The starting design was an antibody Fv, modelled against a fimbrial protein from Enterobacter cancerogenus.

Target: MGEVVFPEMAAPDLMLRGQSARAKLVISLKDCSGPTLKNGLRVTFSGSEEQALPGFLALDSGSTASGFAIGLETLAGTQVMFNRPAGATFALNPGSNELILNAWLQTVSGTRVMPGTFIATATATFEYL

Starting design: VH: QVQLQQSRAELARPGASVKMSCKASGYGSTKYFLQWVKQRPGQALEWIGYIVIKYGVTKNNQKFKDKATLTADKSSSTAYMQLSSLTSDDSAVYYCARTGKKDEYWGQGTTLTVSS VL: DIVLTQSPAILSVTPGDSVSLSCRASQSIYDFVHWYQQRSHESPRLLITYASNLQSGIPSRFSGNGSGTDFTLNINSVETEDFGMYFCQQILSYPYTFGGGTKLEIK

Backbone model:
């Protein structure tokens, strides 16, 4: 289970920029082996989707911050949408692998960004191709 | 109904440690941010930090990083704060509070008295 | 850390008076300030969020205003139940600091 910690950003700065700096999500895989490694791995993400931003992860209801949602993208900058079958695809090597994605805070248009605490949670599902 | 029930008053000696509790009741209460606040007699409130019981996620005010340790037991829906290396400056009432977007609930407070 | 300075430290009034309590921040905190009431021997009670939003169950004689660095809590026609301590808190950035408080006491 991975954890992403976002650098602190004042709510007015996030509101002005529309997006936060990227924070890395690292998924570690151990003991990868077998003939399916050559075809790669698909990772899909599911969670509570933000109604105003299709494909973005909503903040958990215990959060006091508001006005933004969590985006996810590949290192190449391609968005990985939550609750979609496409997910992200990775090449695998025998043994240990690290799958790296970027996450960011995305503002909801027309909604003020309110400071506070926040958590968002998602489930990663892995499929050999 | 949301309730935060704090543990009973503590009397301790300098140099000791104490561990106080805050039991959160109510449906889904473990997913909320539970704040800890210190208040010395006749003085202002000081923010110590928070914990989310469900995930064990914490944040401490840097001022308290070596003084207060925040933990939780998810199965009992209880947050704990351990205060170490006690001095008379630690004598205070300690509150837990649950914050939400529209509401806030406070425990009744736990009084700590540190005396030689 | 953002410092909140409340004034006056003590405000002595007669029930029925209208009063204003000041909270000044060491830097702009926009409208990201909460106000609390604390009666003797009680836990704090949230009155106002985000400088001006009156909380459910709080009497309409309470109001808040201000932005930037200067904030005011107003109590129109103070009632005997209103005596106690009042604190402001900034929620712009950690640590979420409190002001030193204003004691509202009977004259």
């Amino acid at each position: 289970m991975g954890e992403v910690v976002f650098p602190e950003m004042a709510a007015p700065d996030l509101m002005l920029r529309g997006q936060s700096a990227r924070a890395k999500l690292v998924i570690s895989l151990k003991d990868c082996s077998g003939p399916t490694l050559k075809n790669g791995l698909r990772v899909t993400f599911s969670g509570s989707e933000e109604q105003a931003l299709p494909g973005f992860l909503a903040l958990d209801s215990g959060s006091t911050a508001s006005g933004f949602a969590i985006g996810l993208e590949t290192l190449a900058g391609t968005q990985v949408m939550f609750n979609r079958p496409a997910g992200a695809t990775f090449a695998l090597n025998p043994g240990s692998n690290e799958l790296i994605l970027n996450a960011w805070l995305q503002t909801v248009s027309g909604t003020r960004v309110m400071p506070g605490t926040f958590i968002a949670t998602a489930t990663a599902t892995f499929e050999y191709l | 109904q949301v309730q935060l029930q704090q543990s009973r008053a503590e009397l301790a000696r300098p140099g000791a440690s104490v561990k106080m509790s805050c039991k959160a009741s109510g449906y889904g209460s473990t997913k909320y941010f539970l704040q800890w606040v210190k208040q010395r007699p006749g003085q202002a409130l000081e923010w110590i930090g928070y914990i989310v019981i469900k995930y064990g996620v914490t944040k401490n005010n840097q001022k308290f990083k070596d003084k207060a340790t925040l933990t939780a037991d998810k199965s009992s829906s209880t947050a704990y704060m351990q205060l170490s290396s006690l001095t008379s400056d630690d004598s205070a009432v300690y509150y837990c509070a649950r914050t939400g977007k529209k509401d806030e609930y406070w425990g009744q407070g736990t009084t700590l008295t540190v005396s030689s | 850390d953002i410092v909140l300075t409340q004034s006056p430290a003590i405000l002595s009034v007669t029930p029925g008076d209208s009063v204003s309590l000041s909270c000044r921040a060491s830097q702009s905190i926009y409208d990201f300030v909460h106000w609390y009431q604390q009666r003797s021997h009680e836990s704090p009670r949230l009155l106002i969020t985000y400088a001006s939003n009156l909380q459910s169950g709080i009497p309409s004689r309470f109001s808040g205003n201000g932005s930037g660095t200067d904030f005011t809590l107003n109590i129109n026609s103070v009632e005997t139940e209103d005596f106690g301590m009042y604190f402001c808190q900034q929620i712009l950035s950690y640590p979420y600091t409190f002001g030193g408080g204003t004691k509202l006491e009977i004259k």

Numbering runs sequentially along each chain. VH F33 lay across target G62, T117, F118 and I119, with VH Y50, V52 and Y55 alongside. VH K31 and Y55 hydrogen-bonded to target S61 and D60. VL F32 covered target A11, P12, R112 and P115, and VL D31 formed a salt bridge with that arginine.

Nothing was measured in the lab: every structure and outcome here was computed.

## Candidate 1

VH K101Y and VL Y30H/Y50S replaced residues resting on target T64, P12 and M114, respectively. The prediction flagged a possible affinity loss. No reliable binding mode emerged, leaving the cause unclear, and the starting design remained the running best.

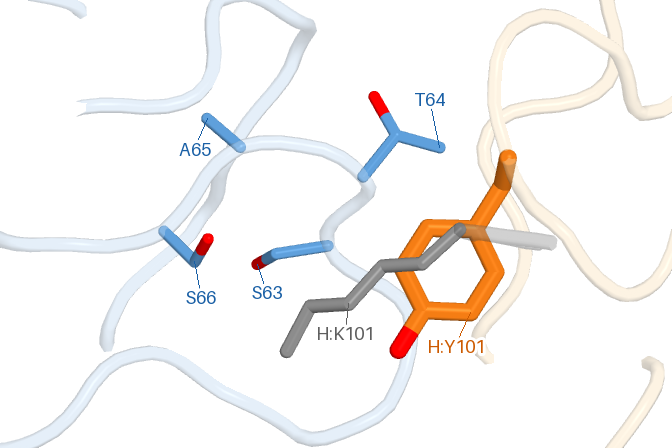
VH K101Y near target S63 to S66, with the old side chain gray, the new one orange and target residues blue. Only one of the repeated predictions is pictured each time, with dashes for its possible hydrogen bonds; only those that persist from model to model count as bonds in the text.

## Candidate 2

VL Y30K/D31E changed the tyrosine on target P12 and the aspartate paired with target R112. It left the predicted hold on the target much tighter, and became the running best.

VL K30 only grazed target M15, while VL E31 kept the salt bridge and also lay against R112. The hydrogen bonds to target S61 and D60 disappeared, but VH Y50 and VL Y94 now hydrogen-bonded to target E8, and VH Y55 reached target E3. Glutamate's extra reach may have let the Fv settle differently, though the two mutations could not be separated.

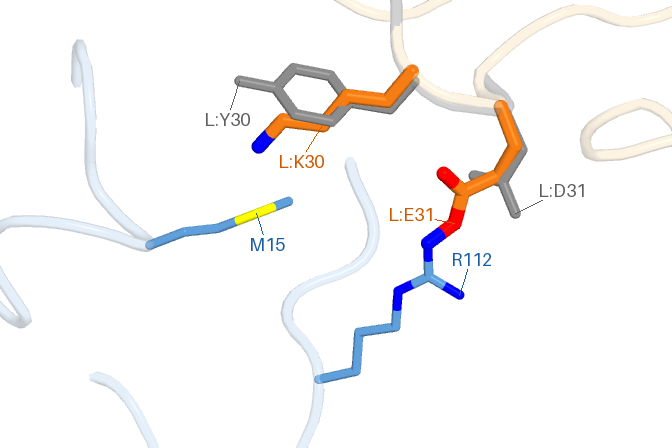
VL Y30K/D31E with target M15 and R112, the old binder laid onto the new pose.

## Candidate 3

VH F33N and VL K30I replaced the ring spanning target G62 and T117 to I119, and the lysine grazing target M15. The variant lost much of its predicted affinity and could not be placed with confidence. A small polar amide probably covers that patch poorly.

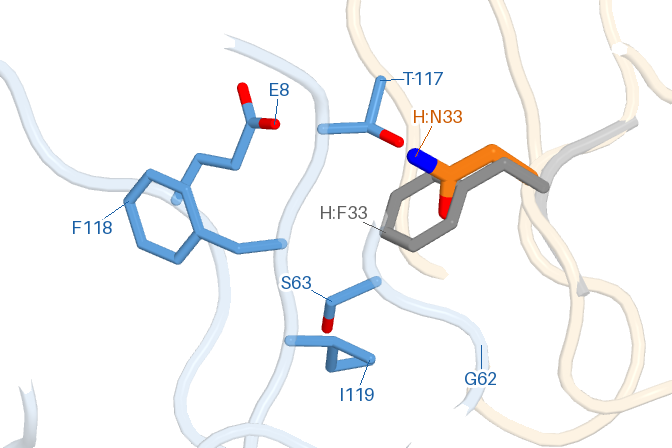
VH F33N, laid onto the earlier pose, near target G62 and T117 to I119.

## Candidate 4

VH K59R and VL L92Q/Y94E altered a lysine brushing target E8, a leucine brushing target P115 and a tyrosine hydrogen-bonded to E8. The modelled interaction suffered badly. VH R59 gained a salt bridge with E8, but VL Q92 made no lasting contact and VL E94 put a negative charge beside E8. Repulsion and the lost tyrosine plausibly outweighed the new bridge.

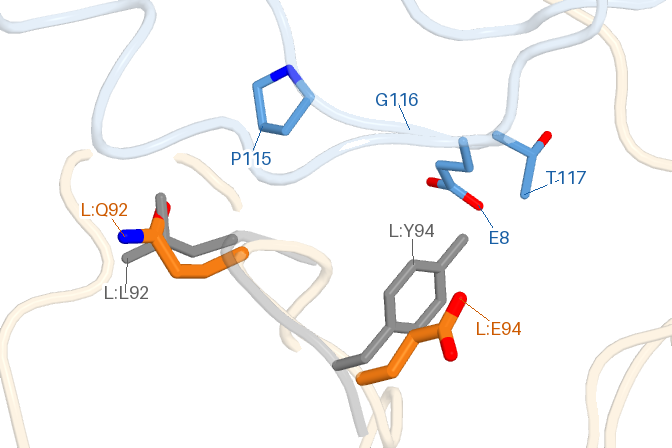
VL L92Q/Y94E near target E8 and P115 to T117.

## Candidate 5

VL E31Q/Y94G removed the charge paired with target R112 and the tyrosine on target E8. Predicted binding was far weaker. Neutral VL Q31 merely skimmed R112, and VL G94 had no stable contact. Loosening the grip on both charged residues likely explained the drop.

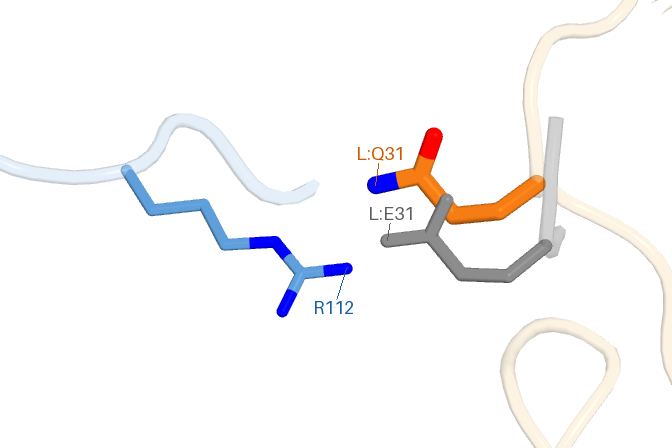
VL E31Q with target R112.

## Candidate 6

VH V52I and VL I91E/Y94H changed residues that grazed target I119, rested on target P115 and hydrogen-bonded to target E8, respectively. The prediction flagged a possible large affinity loss, with no dependable pose. A carboxylate against nonpolar proline may have been costly, as may the shorter reach of histidine.

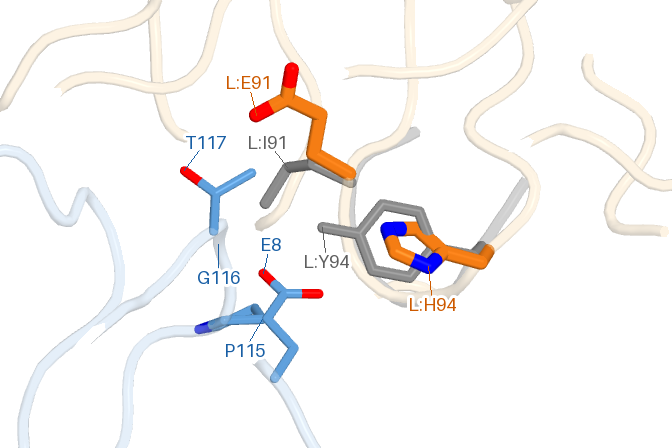
VL I91E/Y94H, laid onto the earlier pose, near target E8 and P115.

## Candidate 7

VH F33V/Y50W/Y55K replaced three aromatics: F33 on the patch around target F118, Y50 on target E8 and T117, and Y55 on target E3, V5, I119 and T121. It left the predicted hold much looser, and the placement uncertain. Valine and lysine lack flat rings and tryptophan lacks the hydroxyl, so any of the three could have contributed.

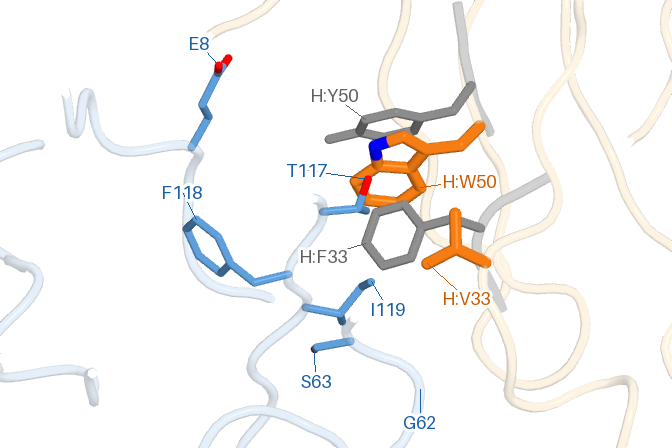
VH F33V/Y50W near target E8, G62 and T117 to I119.

## Candidate 8

VH Y50F removed the hydroxyl bonded to target E8, and VL K30I replaced the lysine near target M15. The variant's predicted affinity fell sharply. VH F50 stayed on target T117 but lost E8, while VL I30 only brushed target M15 and R112. This suggested that the hydroxyl mattered, although K30I may have shared the blame.

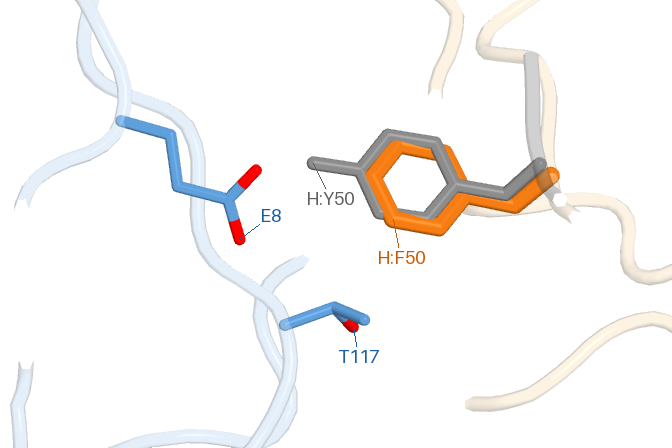
VH Y50F with target E8 and T117.

## Candidate 9

VH K31R/K101R and VL Y96K changed residues that grazed target G62, lay on target S63 and T64, and grazed target G116 and T117, respectively. The modelled interaction benefited, and all three mutations were carried into the new running best.

VH R101 kept its packing and added hydrogen bonds to the backbone of target S63 and A65. VH R31 still only grazed G62, and VL K96 had no persistent contact. Arginine's branched tip can donate to several backbone carbonyls at once, making K101R the likeliest contributor, though it was not tested alone.

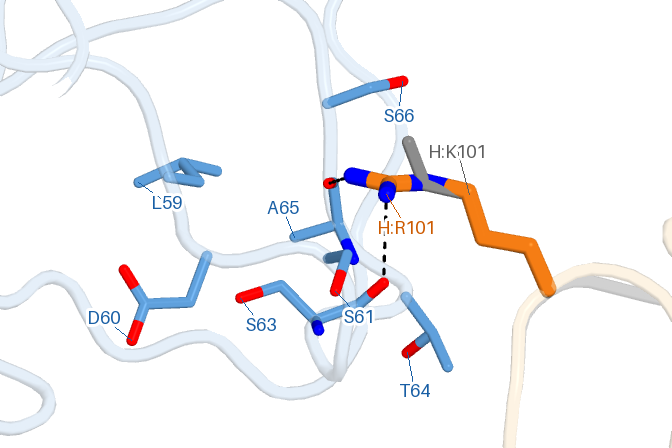
VH K101R beside target L59 to S61 and S63 to S66.

## Candidate 10

VH Y50N and VL L92Y replaced the tyrosine on target E8 and T117 and the leucine at the edge of target P115. Binding was predicted to be much weaker. VH N50 scarcely reached T117 and lost E8, while VL Y92 added no contact. Asparagine, though polar, was probably too short to stand in for tyrosine.

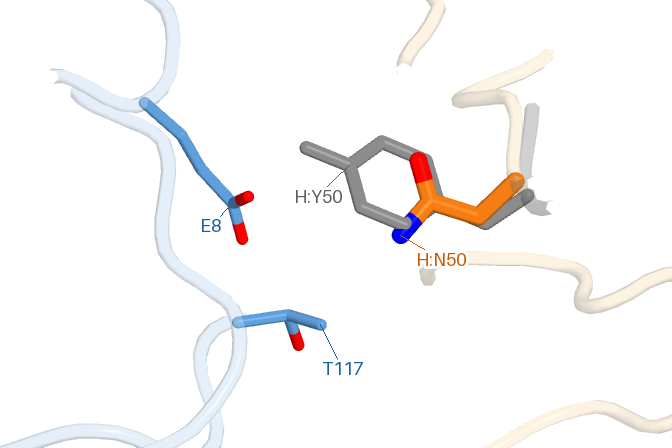
VH Y50N with target E8 and T117.

## Candidate 11

VH Y32E/F33Y/Y50F altered the rings on target G62, on the patch around target F118, and on target E8 and T117. The prediction flagged a possible steep affinity loss, and no convincing pose was found. The missing hydroxyl at VH 50 was again a suspect, as were the polar groups added to a packed surface.

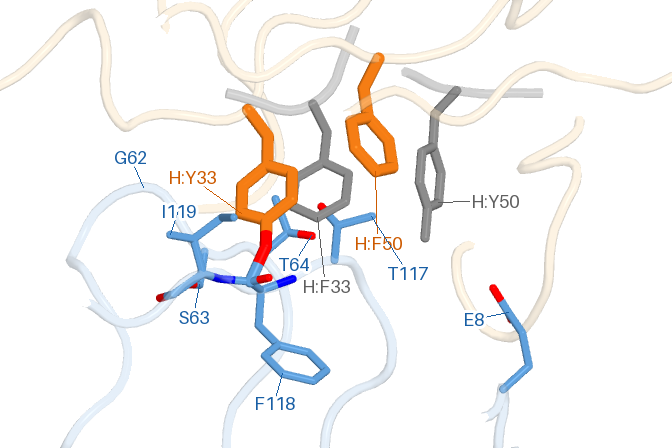
VH F33Y/Y50F near target E8, G62 to T64 and T117 to I119.

## Candidate 12

VH Y50N/T99S/G100R changed the tyrosine on target E8 and T117 and two residues in light contact with target T64, with T99 also grazing target G62. It left the expected hold far looser. VH N50 again lost E8, and VH S99 and R100 only skimmed T64, apparently offering nothing in return.

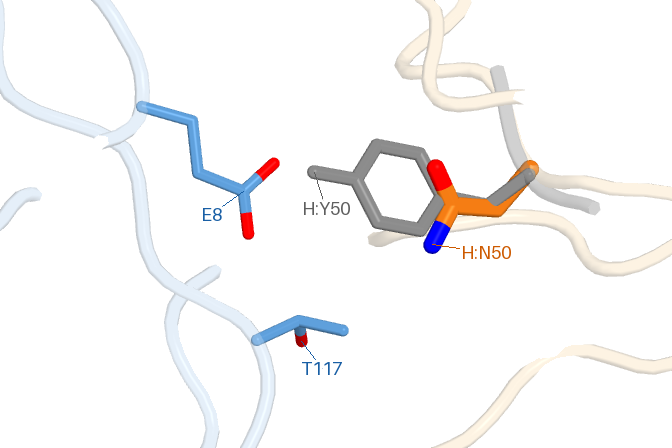
VH Y50N beside target E8 and T117.

## Candidate 13

VH Y55N replaced a tyrosine hydrogen-bonded to target E3 and lying on target V5 and T121, while VL E31A removed the partner of target R112. The variant lost substantial predicted affinity and had no trustworthy pose. Both shorter side chains probably gave up useful contacts, in unknown proportion.

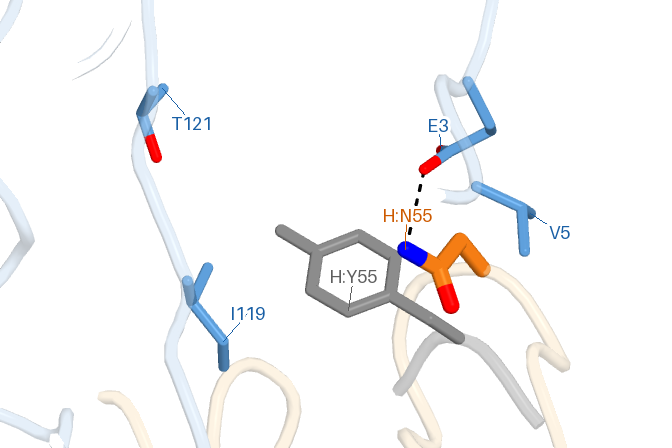
VH Y55N near target E3, V5, I119 and T121.

## Candidate 14

VH V52L/G100L enlarged residues in slight contact with target I119 and T64. The computed interaction suffered heavily, without a settled placement. Crowding or an altered loop shape was possible, but the contacts gave no explanation.

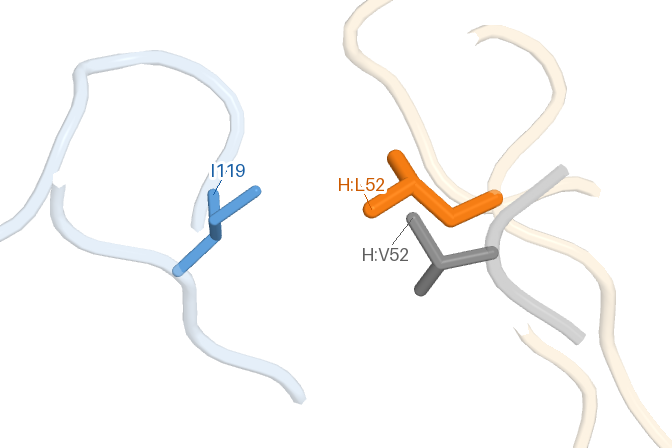
VH V52L near target I119.

## Candidate 15

VH R101K and VL K30Y/E31D restored the starting residues at positions that bonded to the backbone of target S63 and A65, grazed target M15 and paired with target R112. Predicted binding was far weaker.

VH K101 lost the backbone bonds. VL Y30 returned to target P12 and VL D31 kept the salt bridge, but VH Y50 lost target E8 and VH Y55 lost its bond to target E3. This supported the idea that the VL pair influenced how the whole Fv sat.

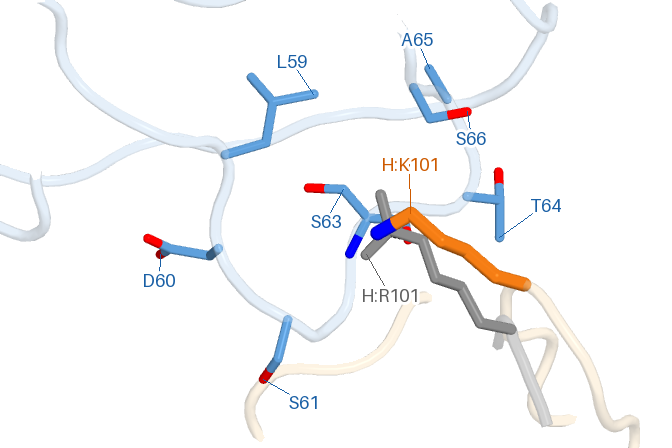
VH R101K beside target L59 to S61 and S63 to S66.

## Candidate 16

VH R31Y and VL K30R replaced residues grazing target G62 and M15. The prediction flagged a possible large affinity loss. VH Y31 still only grazed G62, while VL R30 brought its positive charge close to target R112, making repulsion the likelier cause.

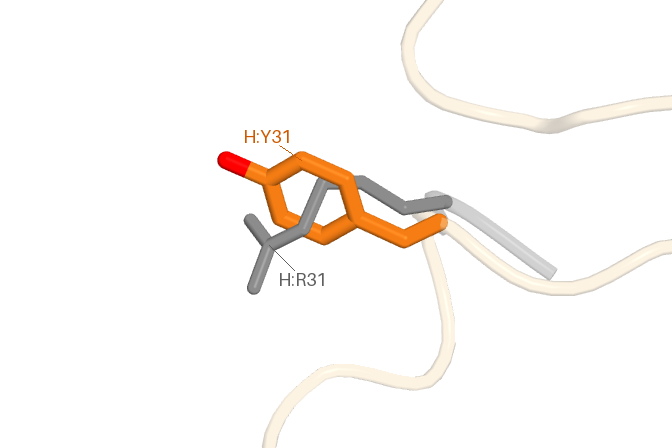
VH R31Y, with no target residue close enough to be drawn.

## The best design and what the target wants

Candidate 9 was best overall, carrying VH K31R/K101R and VL Y30K/D31E/Y96K. Its interface was modelled with confidence, and its predicted binding was far stronger than the starting design's.

Final design: VH: QVQLQQSRAELARPGASVKMSCKASGYGSTRYFLQWVKQRPGQALEWIGYIVIKYGVTKNNQKFKDKATLTADKSSSTAYMQLSSLTSDDSAVYYCARTGRKDEYWGQGTTLTVSS VL: DIVLTQSPAILSVTPGDSVSLSCRASQSIKEFVHWYQQRSHESPRLLITYASNLQSGIPSRFSGNGSGTDFTLNINSVETEDFGMYFCQQILSYPKTFGGGTKLEIK

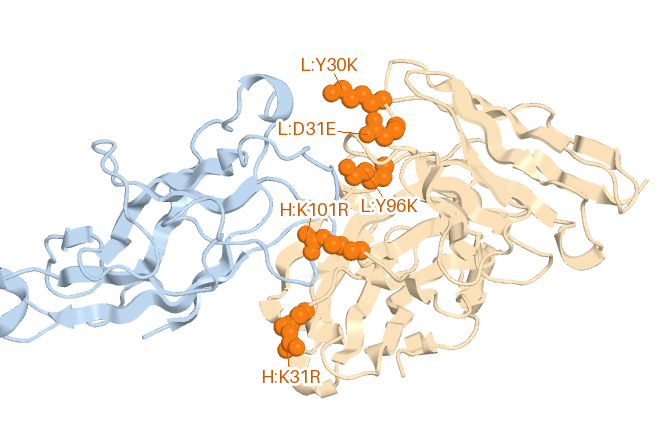
The whole final complex, with the target pale blue, the binder pale orange and side chains that differ from the start as orange spheres.

Mutations always came in groups, so single-position preferences remain inferences. The predictions favored tyrosines at VH 50 and VL 94 to hydrogen-bond with target E8, and another at VH 55 for target E3, V5 and T121. They favored phenylalanine at VH 33 over target G62 and T117 to I119, and arginine at VH 101 for the backbone of target S63 and A65. Glutamate at VL 31, accompanied by lysine at VL 30, suited target R112, while VL F32, Y50 and I91 supplied packing around target M114 and P115.

The predictions argued against shrinking the interface aromatics, dropping the hydroxyls facing target E8, neutralizing VL 31, or adding bulk at VH 52 and 100. They also disfavored an acid beside target E8 or an arginine close to target R112.